# Minibinder variants against an actinomycete SnoaL-like protein

The target was a SnoaL-like protein from Actinomycetes, possibly a single domain of a longer chain.

Target sequence: MTTQLQASRISRAGAFIEALSRQDFARMSSALDSAVELTALLPPGLREFHGPAEVTAAFTHWFGEVDDFELAEGEVDRVGPRLHLRWRARVRAERLGEGWFAVEQQAYVDDDADGRFSRMVLLCSGYCPEGGAR

The starting binder was a helical miniprotein of 68 residues.

Starting sequence: SPSISEKFQKRMSKNLRALLEQFSESGTEKGEEIAKELEELLDLAENGSDLTEEEFEERYKEIKEMMQ

Predicted complex (target, then binder):
Amino acid sequence: MTTQLQASRISRAGAFIEALSRQDFARMSSALDSAVELTALLPPGLREFHGPAEVTAAFTHWFGEVDDFELAEGEVDRVGPRLHLRWRARVRAERLGEGWFAVEQQAYVDDDADGRFSRMVLLCSGYCPEGGAR
Amino acid sequence: SPSISEKFQKRMSKNLRALLEQFSESGTEKGEEIAKELEELLDLAENGSDLTEEEFEERYKEIKEMMQ
């Protein structure tokens, strides 16, 4: 039934963001299809990640290799049959420099017959100093 | 006192476990090779070692380069 499938998609998207908020990358990865494809536009350039292992590694790097973490915002919306996810995190990590950094990402997501994410097209702000300039 | 902080150990172990699960399930020869390296580093993190935090990070970085 189309209504049940849409509810499953929303539930998985919510679970994905909840897992990210807890830096629970193992649970986050349960939302991914075995053949998931992630295309991410990062400040240095375009990156592609194939399969759940590479996607998990990307998110672990972005949000798990930090000293402190807070997910400040998380939203799930729809654009017709496509999901739109957005989250904003605050991180602190020695490799980034002193102080807190904000990082925001958004993704348009397609899912498979099981409601797992099959394709993610993501835009990332990069790490932006919160106490920066002026 | 231990060579690495409790906070560092918990973070490293959590991240390594998430990656190990995924690469162990990848079904590829390269994924299995990466999983072996992850498992070895996870064992050092959880069961004690004389590695420093910097040495753990270097080993972790080397494993990440295998993922390319």

The site lay mainly on two helical stretches of the target, one carrying F25, A26 and S29 and the other A53, T56, A57, T60, H61 and G64. Beside them was an acidic edge formed by E65, D67 and D68. The binder faced this surface with helices 1 and 3. All structures and binding outcomes here were predicted by computation, and none was measured. Each variant was made from the baseline, the best design up to that point, and compared with it.

1. R11D+L19P changed two residues in helix 1. R11 had contacted target V66 and formed a salt bridge with target D67, while L19 had rested on target T56 and A57. The variant was expected to bind far more weakly than the baseline. No reliable complex emerged. Aspartate may have repelled D67 and proline may have disrupted the helix, but the effects could not be separated.

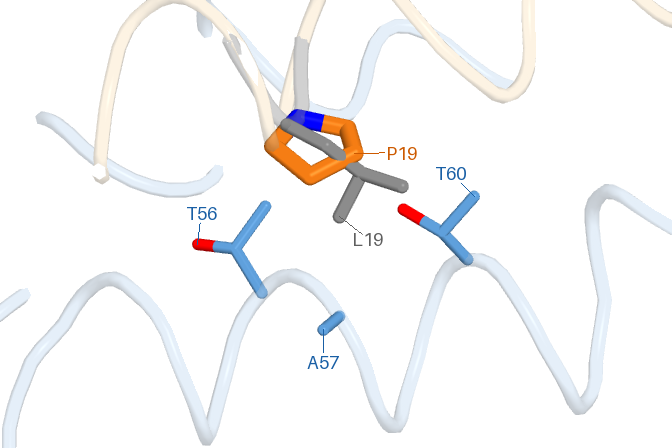
L19P near target T56, A57 and T60, with the old side chain gray, the new one orange and target residues blue. The close-ups each come from a single predicted structure, whose polar contacts are dashed; the text counts only contacts that most of the models share.

2. Y60T replaced a helix 3 tyrosine that had lain against target E65 and hydrogen-bonded to it. With this edit, the binder was predicted to bind far less strongly. Its position became uncertain, and threonine was probably too short to supply either contact.

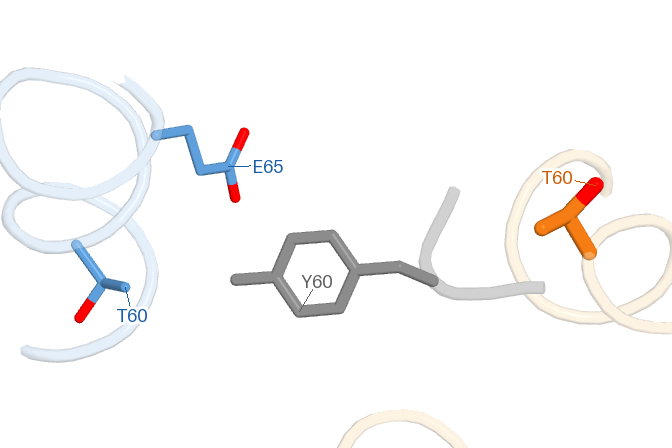
Y60T overlaid on the baseline pose, with target T60 and E65.

3. K14R+A18V altered helix 1, where K14 had touched target Q23 and hydrogen-bonded to the backbone of target R22, and A18 had sat against target F25 and A26. Compared with the baseline, the variant showed a gain in predicted affinity, and both edits were carried forward. R14 hydrogen-bonded to target Q23 and the backbone of target G64, while V18 kept alanine's partners. Arginine's branched tip may have helped by bridging two parts of the site, though this pair alone could not assign credit.

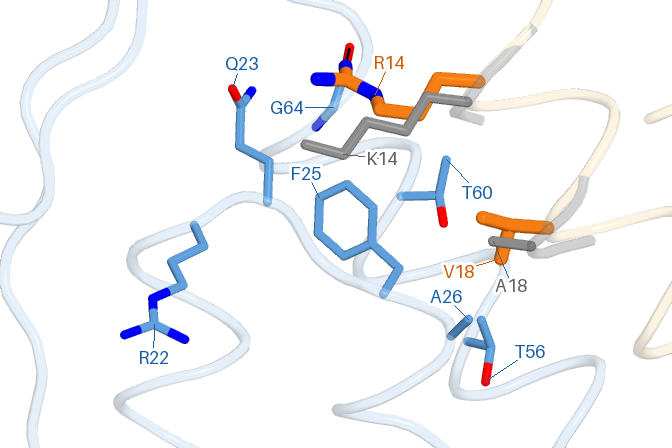
K14R+A18V among target R22, Q23, F25, A26 and G64.

4. F23W enlarged the helix 1 ring that had covered target A53. The edit weakened predicted binding. Tryptophan kept that contact and also reached target E54, so touching more of the target was no guarantee of improvement. The contacts did not explain the loss.

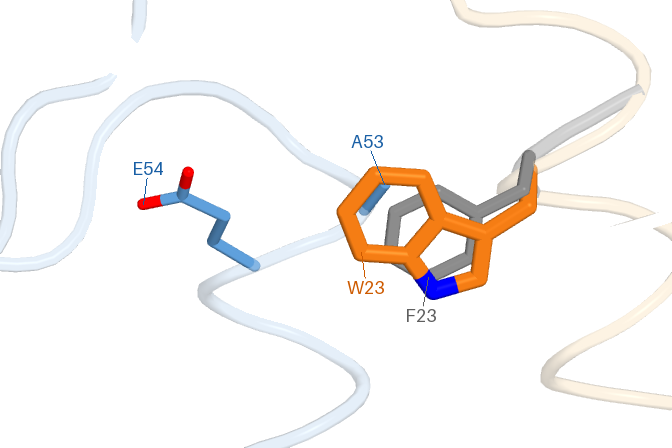
F23W beside target A53 and E54.

5. Y60K put a positive charge in place of the tyrosine bonded to target E65. The variant was expected to bind much more weakly than the baseline. No dependable binding mode was found, which suggested that a complementary charge could not substitute for tyrosine's ring and hydroxyl.

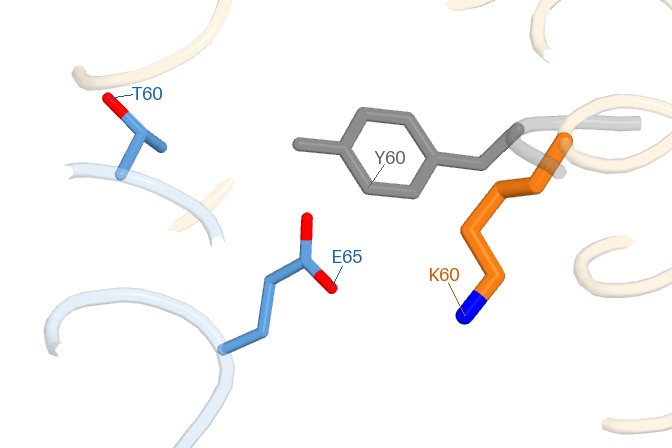
Y60K overlaid on the baseline pose, with target T60 and E65.

6. Q22I replaced a helix 1 glutamine that had hydrogen-bonded to target S29 and leaned on target A53 and T56. So edited, the binder was predicted to bind far less strongly. Its new contacts were unresolved. Isoleucine has no polar tip and branches close to the backbone, and either feature may have spoiled the fit.

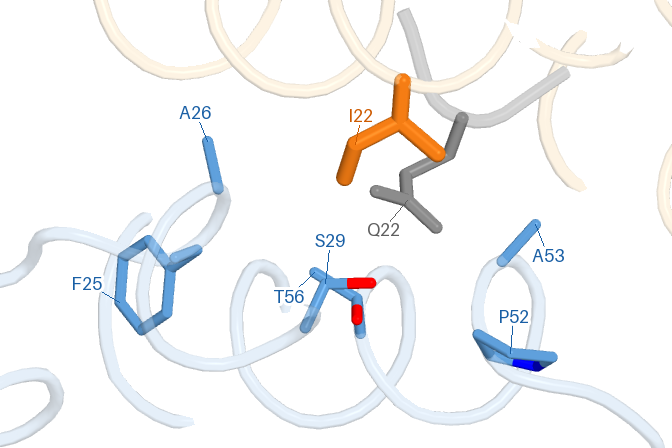
Q22I among target S29, P52, A53 and T56.

7. E21V changed a helix 1 glutamate that had only grazed target A26. Relative to the baseline, the variant showed a large loss of computed affinity. It could not be placed reliably, and losing so faint a contact did not account for that.

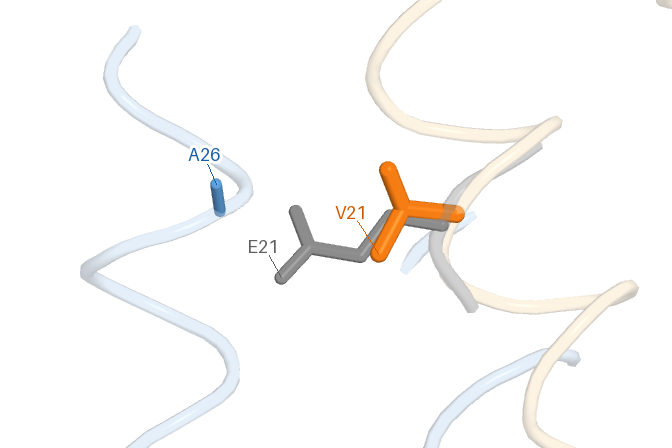
E21V beside target A26.

8. E21F+Q22E changed both the glutamate near target A26 and the glutamine that had met target S29, A53 and T56. The pair greatly weakened modelled binding. No trustworthy complex resulted, and the cause could have been the added ring, the relocated negative charge or both.

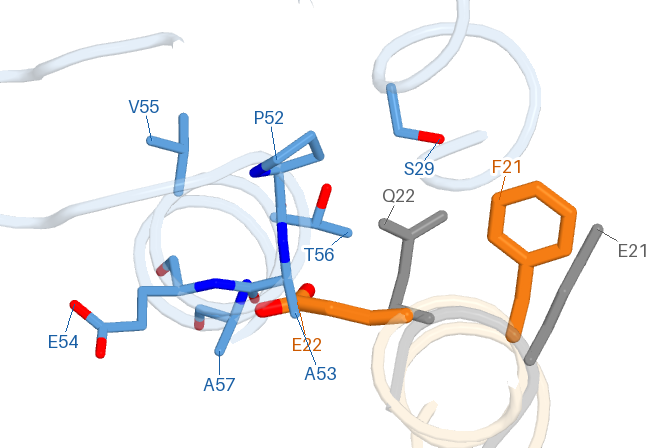
E21F+Q22E overlaid on the baseline pose, with target S29, P52, A53 and T56.

9. F23T exchanged the ring over target A53 for a small polar side chain. This variant was expected to bind far more weakly than the baseline. Its placement was uncertain. Taken with F23W, the result suggested that phenylalanine was about the right size for this patch.

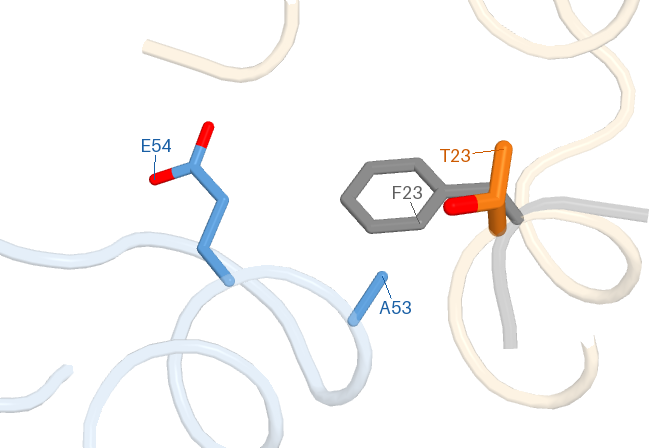
F23T overlaid on the baseline pose, with target A53 and E54.

10. E21R reversed the charge of the residue that had brushed target A26. The edited binder was predicted to bind about as strongly, and the baseline was kept. R21 made no lasting target contact, while binder F23 gained one with target A57. The sign of the charge at binder position 21 apparently mattered little.

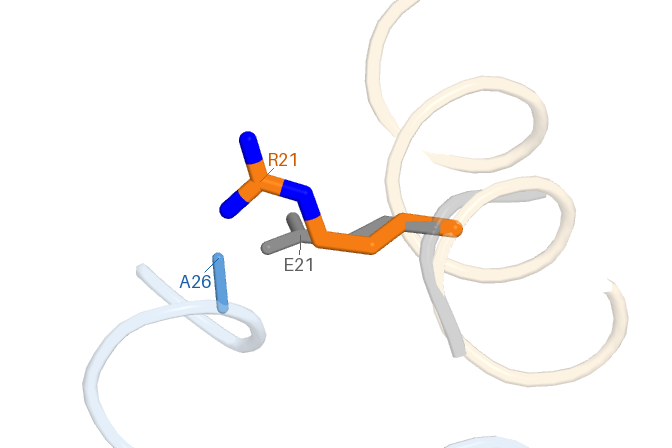
E21R beside target A26.

11. E21F, this time alone, replaced the same glutamate at the fringe of target A26. Against the baseline, it showed a large loss of predicted affinity. No convincing complex formed. Since valine also fared badly and arginine was tolerated, this position seemed to need a charged or polar residue, perhaps because it faced solvent.

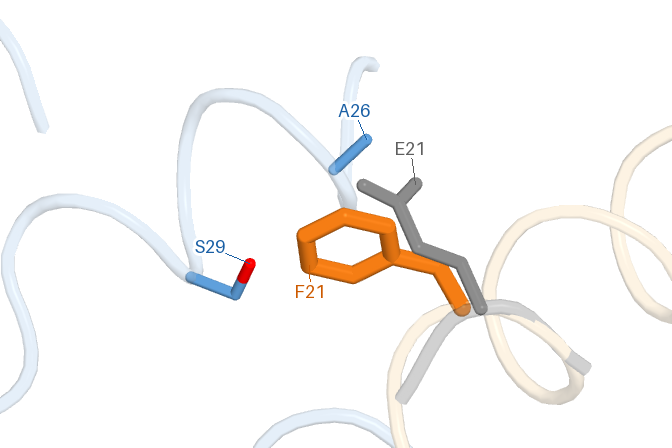
E21F overlaid on the baseline pose, with target A26 and S29.

12. V18L+Y60M changed the valine against target F25 and A26 and the tyrosine against target E65. The edits sharply weakened computed binding. The new contacts could not be established. Leucine may have been too bulky, and methionine lacked tyrosine's hydroxyl, but neither was tested alone.

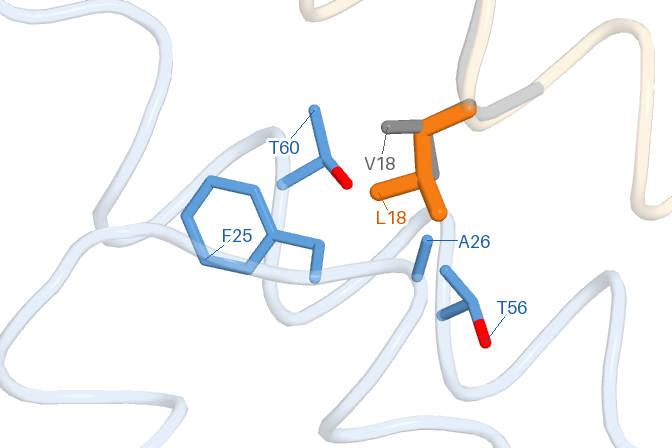
V18L overlaid on the baseline pose, with target F25, A26, T56 and T60.

13. S26V replaced a helix 1 serine that had made no consistent contact with the target. The variant was expected to bind more tightly, and it became the baseline. V26 only skimmed target A53. It may have extended the nonpolar face beside binder F23, although such light contact was an incomplete explanation.

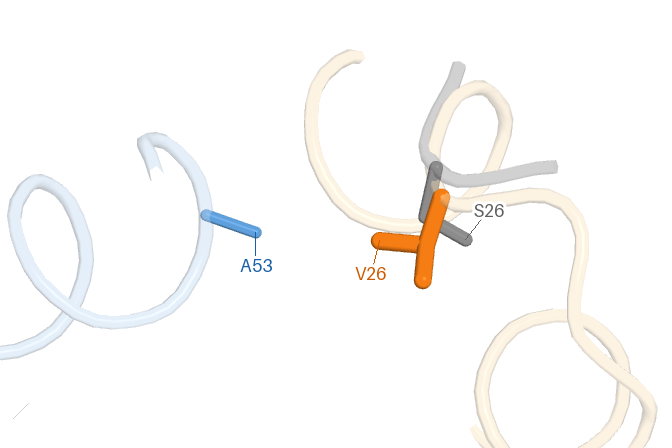
S26V beside target A53.

14. R11P+N15D changed two helix 1 residues. R11 had paired with target D67, and N15 had touched target T60 and hydrogen-bonded to the backbone of target G64. With these edits, the binder was predicted to bind far less strongly. It had no well-defined position. Proline could have distorted the helix, and aspartate could not donate a hydrogen bond as asparagine did, so either might have been responsible.

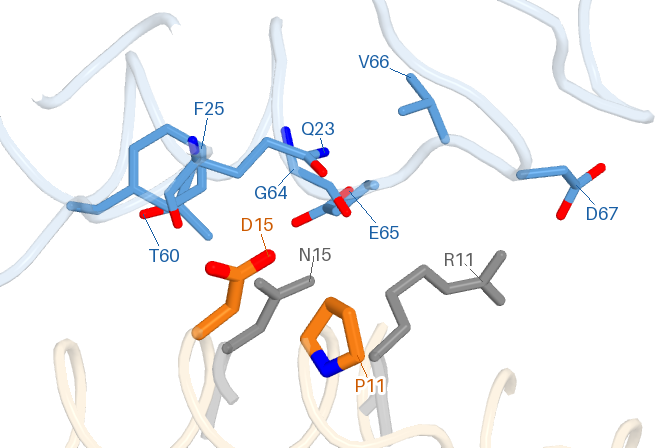
R11P+N15D overlaid on the baseline pose, with target T60, G64, V66 and D67.

15. L19A+Y60F shortened the leucine on target A57 and removed the hydroxyl from the tyrosine bonded to target E65. Compared with the baseline, the variant showed a large drop in modelled affinity. Its arrangement on the target was unclear. Lost packing, a lost hydrogen bond or both could have been the cause.

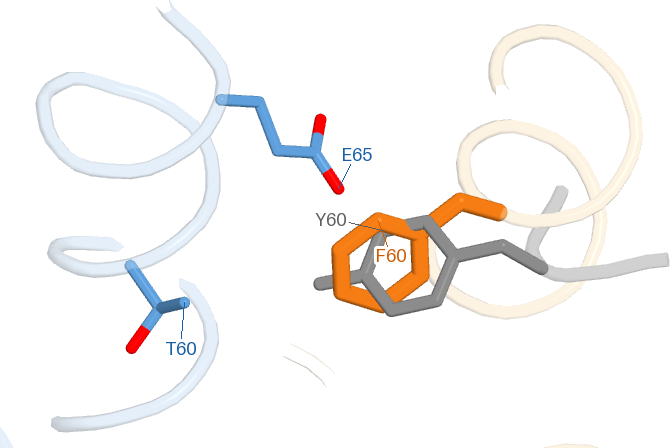
Y60F beside target T60 and E65.

16. R14K restored lysine where arginine had linked target Q23 and the backbone of target G64. The edit weakened predicted binding. K14 hydrogen-bonded only to the backbone of target Q23, and binder E57 came close to the like-charged target E65. This supported the idea that arginine's bridge was useful.

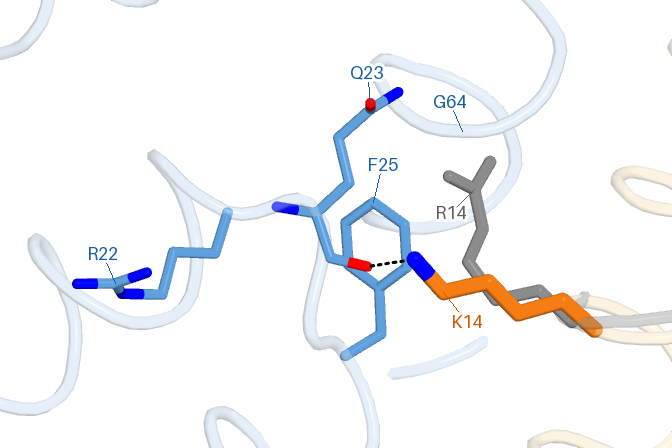
R14K among target R22, Q23, F25 and G64.

17. V18M lengthened the side chain facing target F25 and A26. The variant was expected to bind far more weakly than the baseline. No reliable complex was obtained, plausibly because there was too little room for methionine between the helix and the target.

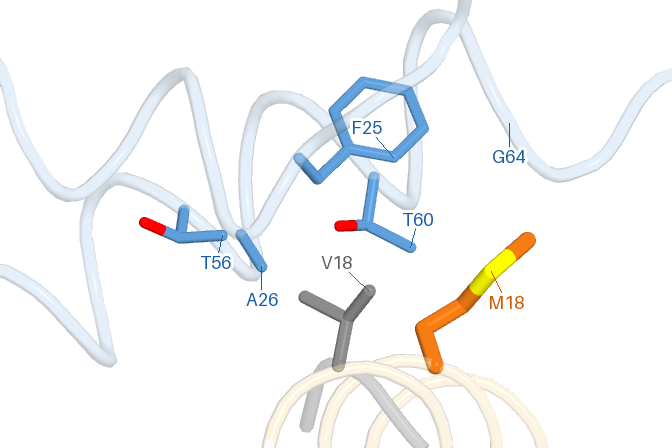
V18M among target F25, A26, T56, T60 and G64.

18. V18A returned the valine on target F25 and A26 to alanine. With this edit, the binder was predicted to bind more strongly, and it became the baseline. A18 kept both partners, and binder N15, L19 and Q22 regained packing against target G64, T56 and S29, respectively. Hydrogen bonds from binder Q22 to target S29 and from binder Q68 to target R47 were lost. The smaller residue probably let the helix settle more snugly. Together with R14K, this pointed to arginine as the source of the gain in variant 3.

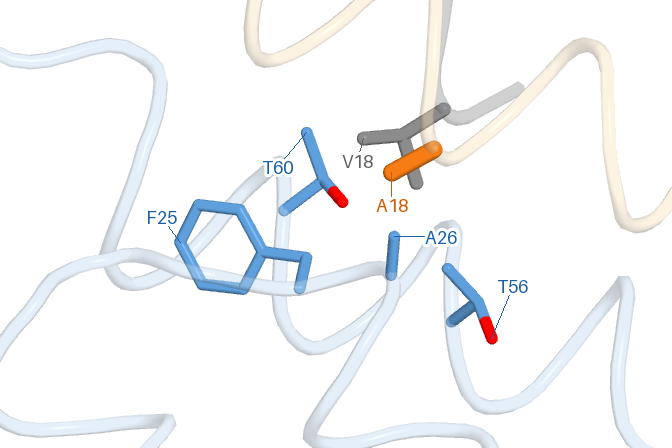
V18A among target F25, A26, T56 and T60.

19. K7R+F23D altered both ends of the helix 1 contact surface. K7 had formed a salt bridge with target D68 and a hydrogen bond to the backbone of target D67, and F23 had covered target A53. The pair greatly weakened predicted binding. The complex was poorly defined. Losing the ring was a plausible cause, given F23T, but the effect of K7R remained unknown.

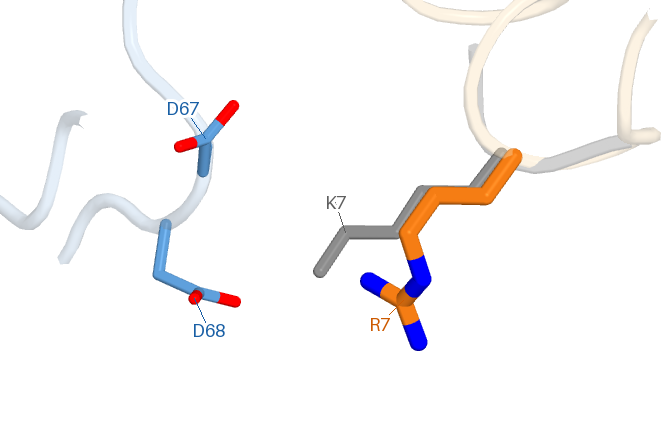
K7R overlaid on the baseline pose, with target D67 and D68.

The best design was variant 18, which differed from the start by K14R+S26V and was predicted to bind far more tightly, with a confidently modelled interface.

Final sequence: SPSISEKFQKRMSRNLRALLEQFSEVGTEKGEEIAKELEELLDLAENGSDLTEEEFEERYKEIKEMMQ

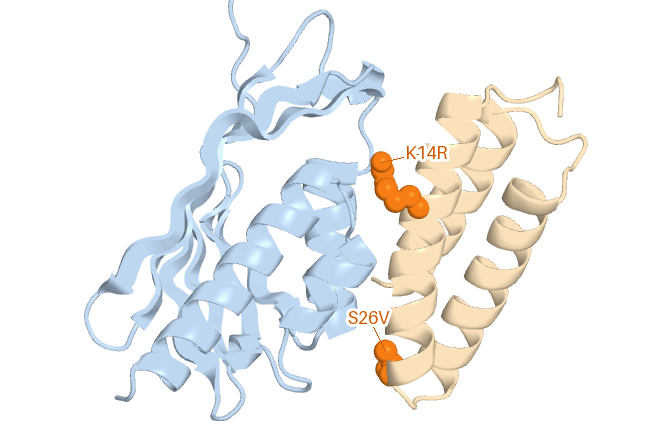
The final complex, with the target pale blue, the binder pale orange and the K14R and S26V side chains as orange spheres.

The predictions favored a binder helix lying close against the target's helices. On the binder, that meant a small A18 against target F25 and A26, a phenylalanine at 23 over target A53 with valine nearby at 26, and a polar Q22 against target S29, P52, A53 and T56. Arginine was preferred to lysine at binder position 14, where it reached both target Q23 and G64. Binder N15 also bonded to the G64 backbone, and binder L19 covered target T56 and A57, though neither was edited alone.

At the acidic edge, the favored design met target E65 with binder Y60 and K64, and target D67 and D68 with binder K7. The separate importance of those lysines was untested. The predictions argued against side chains larger than alanine at binder position 18, hydrophobic residues at 21, isoleucine at 22, tryptophan or a small polar residue at 23, and threonine or lysine at 60. Prolines in helix 1 also looked best avoided, although they appeared only alongside other edits.